Client: What surface of the target, the endoribonuclease YbeY from Chloroflexota, does this minibinder cover?

Consultant: It lies across several strands, the neighboring helices and a histidine-rich pocket. All structures and outcomes here are computed, not measured, with each change judged by how a model rates the predicted interface.

Client: The target sequence is MINVDIDPKLKIKLDPGILKKASRTALLEGDPGHKADMTLVITDDGQVRELNRQFREIYDTTDVLSFPSGEIDLDTGKPYLGDIIISYPRALNQALQAGHPVETELQLLVVHGVLHLLGFDHSNEIEKTQMWAVQEMALTKLGLPNIFILEDQG

The starting binder is MSLSSRSRSLILRKHGVYEQIAAIVSEVVDDPEEQLRLTDALWRRVMEAAGYDVERFFGRVKAR

The two are predicted to dock like this:
């Protein structure tokens, strides 16, 4: 089950279905046999900043945080993959700067976050190549631009 | 009721406990740096007493 929790204080119209589809697509590309639960949270900068401080000791906000789990969901008996926490204001600003809708930006962040939950990373060239290949396949299936990673490809 | 206490997110539910501890600490400690240190320490103690492996929370979080 893919849960999408949107902070009602944001007062935004956002179809959770597009984010569920992005999550499912990334899961299938990254681990085709995987049947785990996860939660995606769309929230404000204040919530993300505090989590970033508490768990990473970074005194600033960011666009997305991924918290892998390893616990079993007591309600379903399935593995719980983890949580993805996104700052909507940060995503909106990034979408404006990139010249695409915020829905596009959110899907890019969700795909990236799901790959982190699955254990992909980009700390070295081998990991980066593997993660970007899976990300590209997921974004292509979603009909999204493959521009998220270009800054570090130089 | 805050998003932290209502969310289906595991990490946000645990952060809801943190917020409650911070509120209690702020009633007895004036120095903001000491408030933060004590709250972090108490939260770790509470999670450990509840049976959670606290170090797993810190070692696995990823940003972009």
């Amino acid at each position: 089950m893919i849960n999408v929790d949107i902070d009602p204080k944001l007062k935004i119209k956002l179809d959770p279905g597009i984010l569920k589809k992005a999550s499912r697509t990334a899961l299938l590309e990254g681990d085709p046999g995987h049947k785990a639960d996860m939660t995606l949270v769309i929230t404000d900068d204040g919530q993300v900043r505090e989590l970033n401080r508490q768990f990473r000791e970074i005194y600033d906000t960011t666009d997305v945080l991924s918290f892998p789990s390893g616990e079993i969901d007591l309600d379903t008996g399935k593995p719980y993959l983890g949580d993805i926490i996104i700052s909507y204001p940060r995503a909106l600003n990034q979408a404006l700067q990139a010249g695409h809708p915020v829905e596009t930006e959110l899907q890019l962040l969700v795909v990236h976050g799901v790959l982190h939950l699955l254990g992909f990373d980009h700390s070295n060239e081998i990991e980066k190549t593997q993660m970007w290949a899976v990300q590209e396949m997921a974004l292509t299936k979603l009909g999204l631009p493959n521009i998220f990673i270009l800054e570090d490809q130089g | 009721m805050s998003l932290s206490s209502r969310s289906r997110s595991l990490i946000l539910r645990k952060h809801g406990v943190y917020e409650q501890i911070a509120a209690i600490v702020s009633e007895v400690v004036d120095d903001p740096e000491e408030q933060l240190r004590l709250t972090d320490a108490l939260w770790r103690r509470v999670m450990e007493a509840a049976g959670y492996d606290v170090e797993r929370f810190f070692g696995r979080v990823k940003a972009r």

The first variant is R8T/S9Y/Y18T. Binder R8 forms a salt bridge with target D5, S9 hydrogen-bonds to target D83, and Y18 touches target R53 and Q54.

Consultant: It is predicted to bind worse, and the start remains the incumbent, our best design so far. The model cannot place the variant reliably. Lost polar contacts or a crowded tyrosine could be responsible.

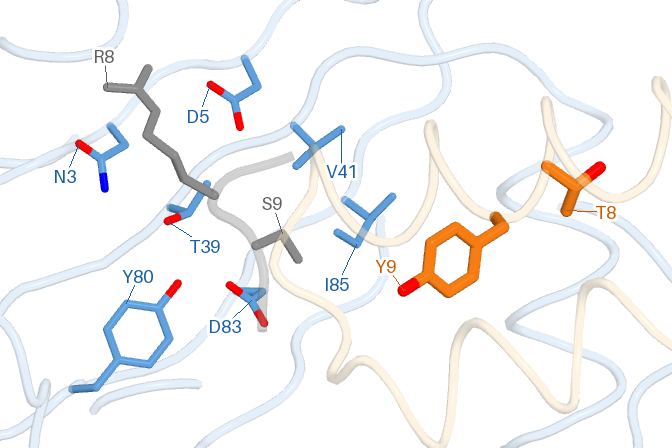
R8T and S9Y laid onto the earlier pose near target D5, T39 and D83, with old side chains gray, new ones orange and target residues blue. Here and below, any dashes link polar atoms that lie close in one sampled model; the discussion ignores those that don't recur across predictions.

Client: What about L3F? That leucine, in the binder's opening loop, rests on target D7.

Consultant: A predicted gain, making this the incumbent. The phenylalanine reaches target D5, I6, P8 and V41 as well as D7, so its broad ring probably covers a patch that leucine leaves open.

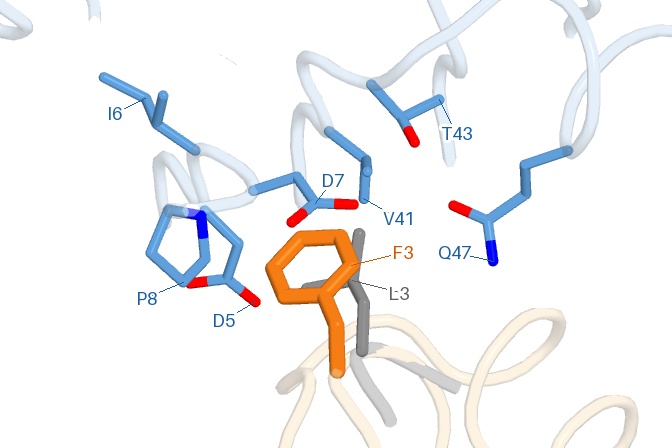
L3F with target D5, I6, D7, P8 and V41.

Client: And F58K, in the binder's third helix, where phenylalanine leans on target F55?

Consultant: The calculation favors it, and it is carried forward. Lysine still touches F55 and adds a salt bridge to target E57. A greasy stem with a positive tip seems to suit this boundary between aromatic and acidic surface.

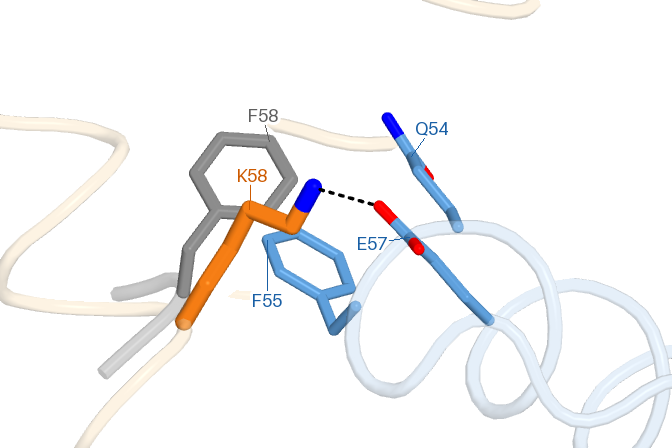
F58K with target Q54, F55 and E57.

Client: How does H15Q/K62M/R64V fare? Binder H15 contacts target E50, L51 and Q54. In the binder's tail, K62 pairs with target D121 and R64 with target D63.

Consultant: It is predicted to weaken binding and is dropped. Binder Q15 hydrogen-bonds to target Q47 and Q54, but neither new tail residue holds a steady contact, and binder R60 leaves target P68. Removing positive charges beside acidic residues plausibly loosens the tail, though no replacement is isolated.

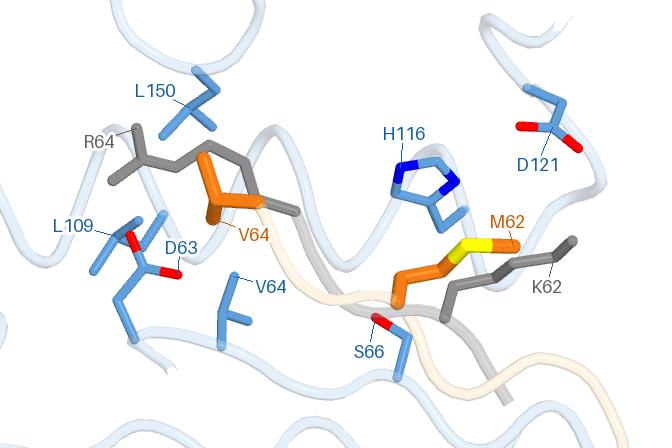
R64V and K62M with target D63, S66, H116 and D121.

Client: What of L10P, at the start of the binder's first helix? Leucine lies against target Y80, and its backbone hydrogen-bonds to target D83.

Consultant: This variant is predicted to bind better and becomes the incumbent. Proline keeps the Y80 contact but lacks the amide hydrogen for that bond, and binder S9 also packs less against D83. The contacts don't explain the gain; proline may stiffen the helix entrance.

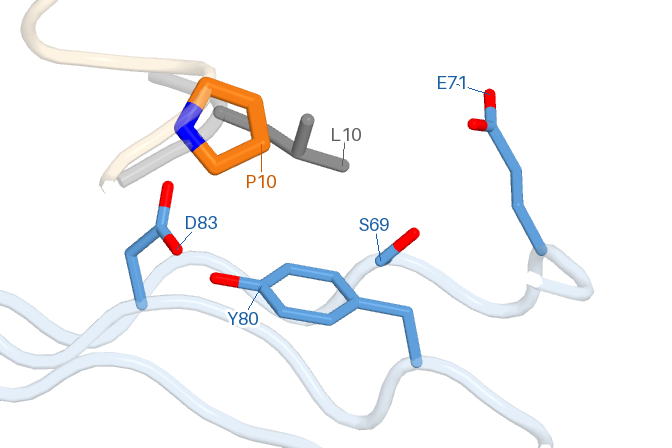
L10P with target Y80 and D83.

Client: Next is D40N/R56E/R64K. Binder D40 pairs with target R53, binder R56 grazes target S69 through E71, and binder R64 engages target D63, Q94 and H122.

Consultant: A predicted loss, so the incumbent stays. Binder N40 only brushes R53, and E56 has no stable partner. Binder K64 keeps the D63 salt bridge and bonds to the backbone of target L150, but loses Q94 and H122. Giving up the R53 charge pair is one possible cause.

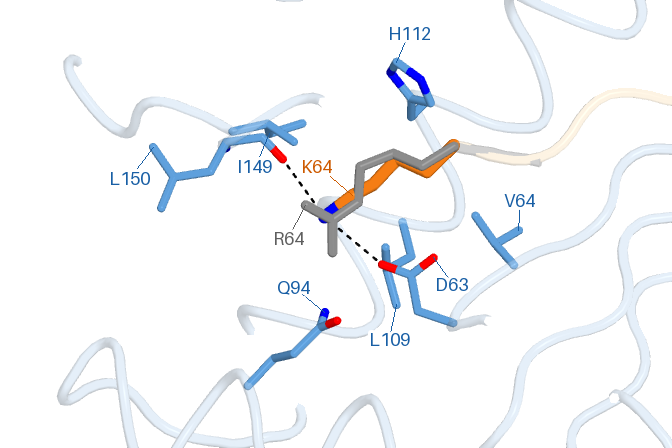
R64K with target D63, Q94, H112 and L150.

Client: And F3L/R8G/P10L? Binder F3 covers the patch around target I6, R8 bonds to target N3, D5 and T39, and P10 sits on target Y80.

Consultant: It is predicted to bind far worse and is discarded. Binder L10 regains its bond to D83, but L3 has no lasting contact, G8 keeps only a backbone bond to T39, and binder S4 loses target Q47. Undoing both earlier gains while adding a flexible glycine probably unsettles this loop.

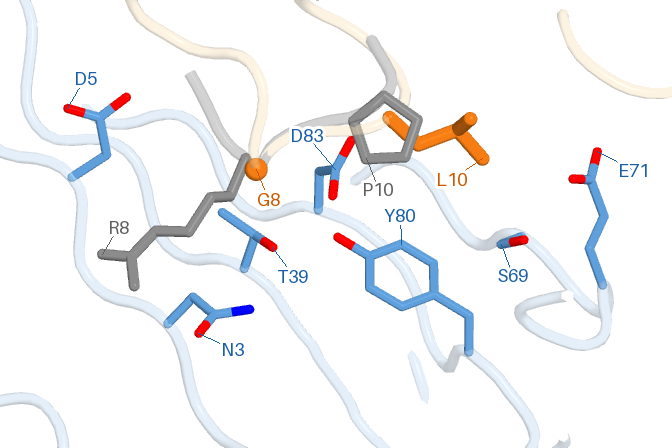
R8G and P10L with target N3, D5, T39, Y80 and D83.

Client: What about R56K, where the binder's arginine just skims target S69, G70 and E71?

Consultant: The prediction is essentially unchanged, and the incumbent stands. Lysine finds no steady partner, suggesting that the arginine's glancing contact contributes little.

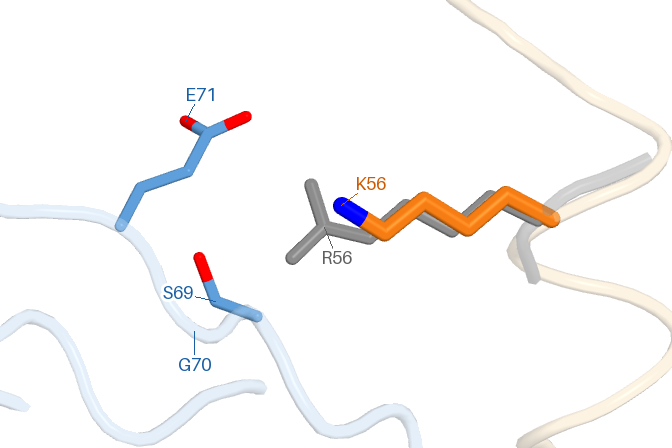
R56K with target S69, G70 and E71.

Client: Now R60L/V61I/R64Q. Binder R60 touches target P68 and S69, V61 nestles against target F55, R56 and F67, and R64 pairs with target D63.

Consultant: By the model it is more likely to bind, and all three are carried forward. Binder L60 keeps P68, and I61 keeps valine's partners. Binder Q64 loses the salt bridge, but its backbone bonds to target V64, H112, H116 and H122. Those bonds, or isoleucine's fuller fit, may explain the gain.

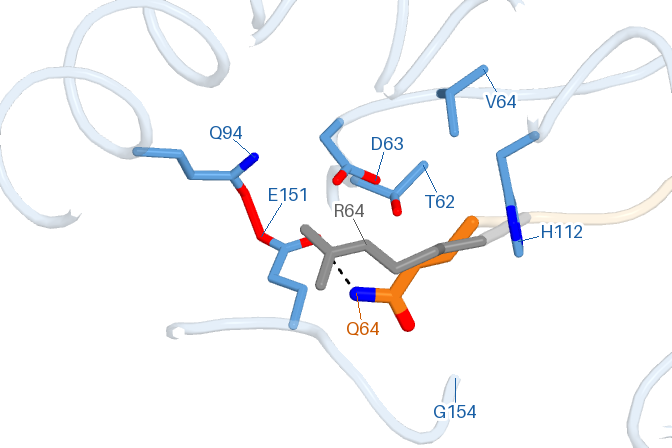
R64Q with target D63, V64, Q94 and H112.

Client: Then R8N/L60R/Q64R? Binder R8 has its salt bridge to target D5, L60 rests on target P68, and Q64 bonds through its backbone to the target's histidines.

Consultant: It is predicted to strengthen binding and takes over as incumbent. Binder N8 hydrogen-bonds to D5 and packs on target N3, R60 stays on P68, and R64 restores the D63 salt bridge. With both arginines back, the net change across these two variants is R8N/V61I. That pair appears helpful, though the credit cannot be divided.

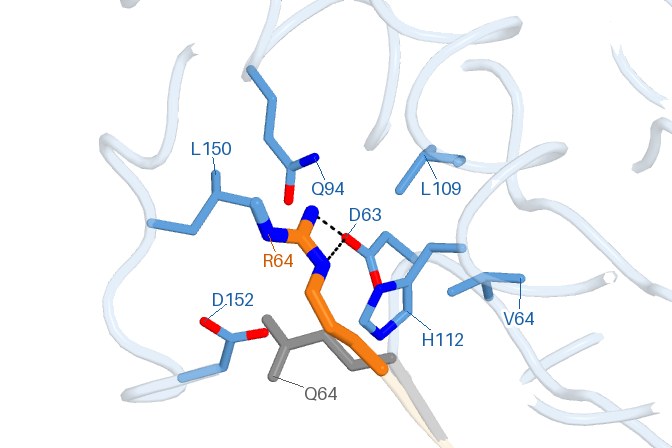
Q64R with target D63, V64, Q94 and H112.

Client: What happens with K14I/E55D/R60H? Binder K14 lies on target F55, binder E55 sits near the like-charged target E57, and R60 contacts target P68.

Consultant: A large predicted loss, so none is kept. Binder I14 and H60 only graze their partners, and D55 has none. Binder I11 and Y52 also leave target F55, and binder R44 loses its salt bridge to E57. Poorer packing around target F55 may be the cost.

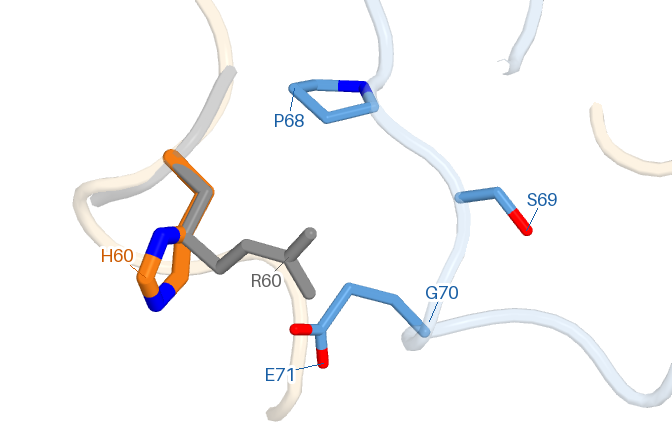
R60H with target P68, S69, G70 and E71.

Client: And S4V/G59S/I61V? Binder S4 hydrogen-bonds to target Q47, G59 has no regular partner, and I61 contacts target F55, R56 and F67.

Consultant: The calculation strongly disfavors it, leaving the incumbent in place. Binder V4 hardly reaches Q47, S59 adds no contact, and V61 loses target F55. Either the missing hydroxyl or the smaller side chain at 61 could matter.

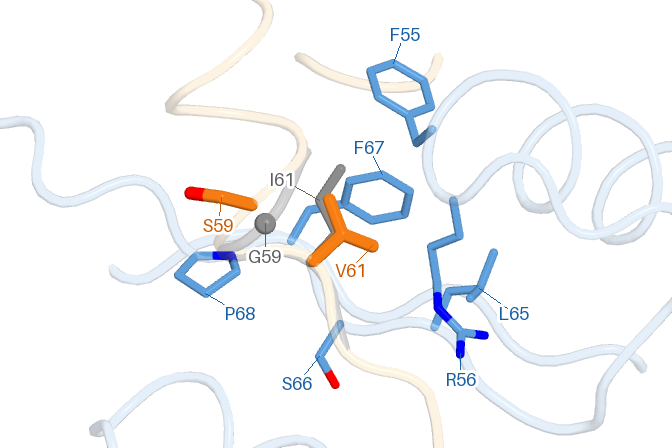
I61V and G59S with target F55, R56, F67 and P68.

Client: How about F3L/H15N/K62R? Binder F3 covers target I6 and P8, H15 bonds to target Q47 and Q54, and K62 meets target S66, H116 and D121.

Consultant: It is much less likely to bind, by the model, and is set aside. No dependable binding arrangement emerges. Losing the ring at binder position 3 fits the earlier results, but the other replacements may contribute.

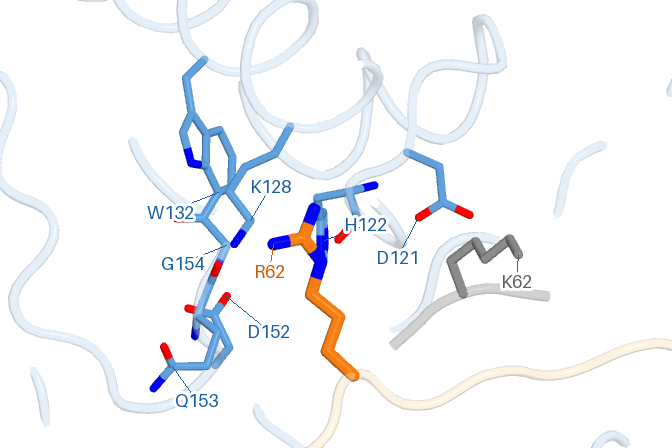
K62R laid onto the earlier pose near target D121 and H122.

Client: What does S4V do alone, replacing the binder serine that bonds to target Q47?

Consultant: It is predicted to weaken binding sharply, so serine stays. Valine cannot make that hydrogen bond, and binder L12, K14 and W43 lose contacts with target Q47, F55 and Q54, respectively. The hydroxyl probably helps seat the wider interface. This replacement could by itself account for the S4V/G59S/I61V result.

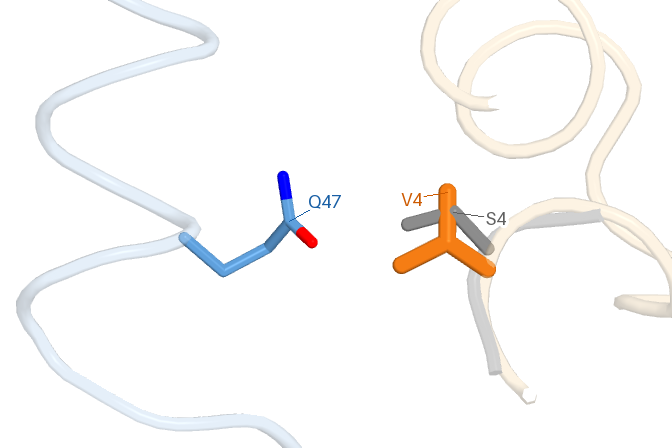
S4V with target Q47.

Client: Consider F3Y/S9A/I61T. Binder F3 packs around target I6 and V41, S9 bonds to target D83, and I61 sits against target F55 and F67.

Consultant: Predicted binding is far worse, and the incumbent holds. The variant's placement is too uncertain to read contacts from. It puts hydroxyls into largely nonpolar sites and removes one beside D83, any of which might hurt.

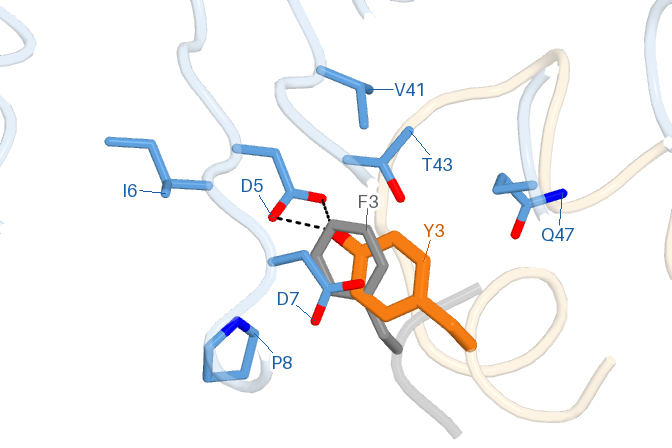
F3Y with target I6, D7, P8 and V41.

Client: And Q20E, where the glutamine in the binder's first helix makes no steady target contact?

Consultant: The calculation finds little difference, so glutamine is retained. Glutamate has no partner either, probably because this position lies away from the interface.

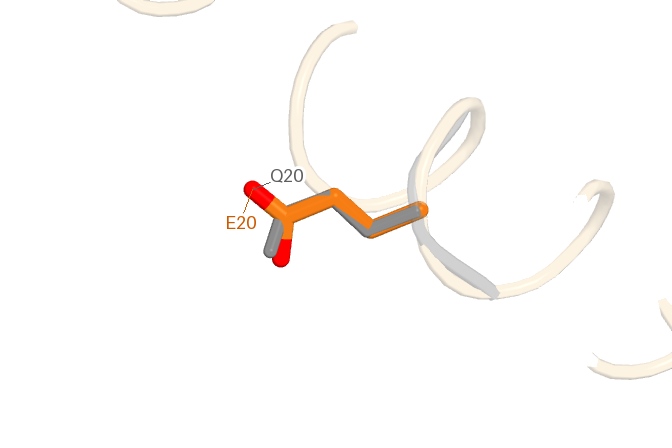
Q20E, with no target residue close enough to draw.

Client: What about N8K/S9E/L12M? Binder N8 bonds to target D5, S9 to target D83, and L12 packs among target V41, Q47 and I85.

Consultant: The model gives a large predicted loss, with no trustworthy pose, and the variant is dropped. Glutamate beside D83 could bring charge repulsion, though its effect is not separated from the others.

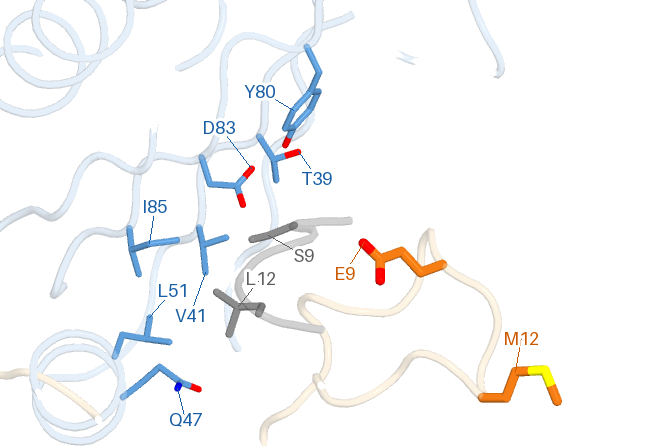
L12M and S9E laid onto the earlier pose near target V41, D83 and I85.

Client: Which design is best overall?

Consultant: The incumbent carrying L3F/R8N/L10P/F58K/V61I. It is predicted to bind far better than the start, with a confidently modelled interface.

Its sequence is MSFSSRSNSPILRKHGVYEQIAAIVSEVVDDPEEQLRLTDALWRRVMEAAGYDVERFKGRIKAR

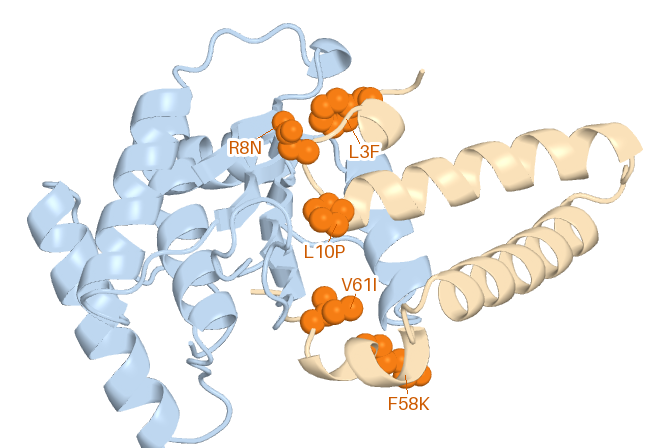
The final complex, with the target pale blue, the binder pale orange and side chains that differ from the start as orange spheres.

Client: So what does this target want from a binder?

Consultant: The predictions favor phenylalanine at binder position 3 over target I6, P8 and V41, serine at 4 for target Q47, proline at 10 against target Y80, and lysine at 58 beside target E57. Single replacements support each of these.

With less direct evidence, they favor small polar residues at binder 8 and 9 for target D5 and D83, and hydrophobic ones at 11, 12 and 61 against target V41, I85, F55 and F67. The best model also pairs binder D40 with target R53, and binder K62 and R64 with target D121 and D63, while the tail's backbone bonds to target S66 and V64.

They argue against shrinking the ring at binder 3 or putting valine at 4 and, more tentatively, against replacing the serine at 9 or making both 62 and 64 nonpolar.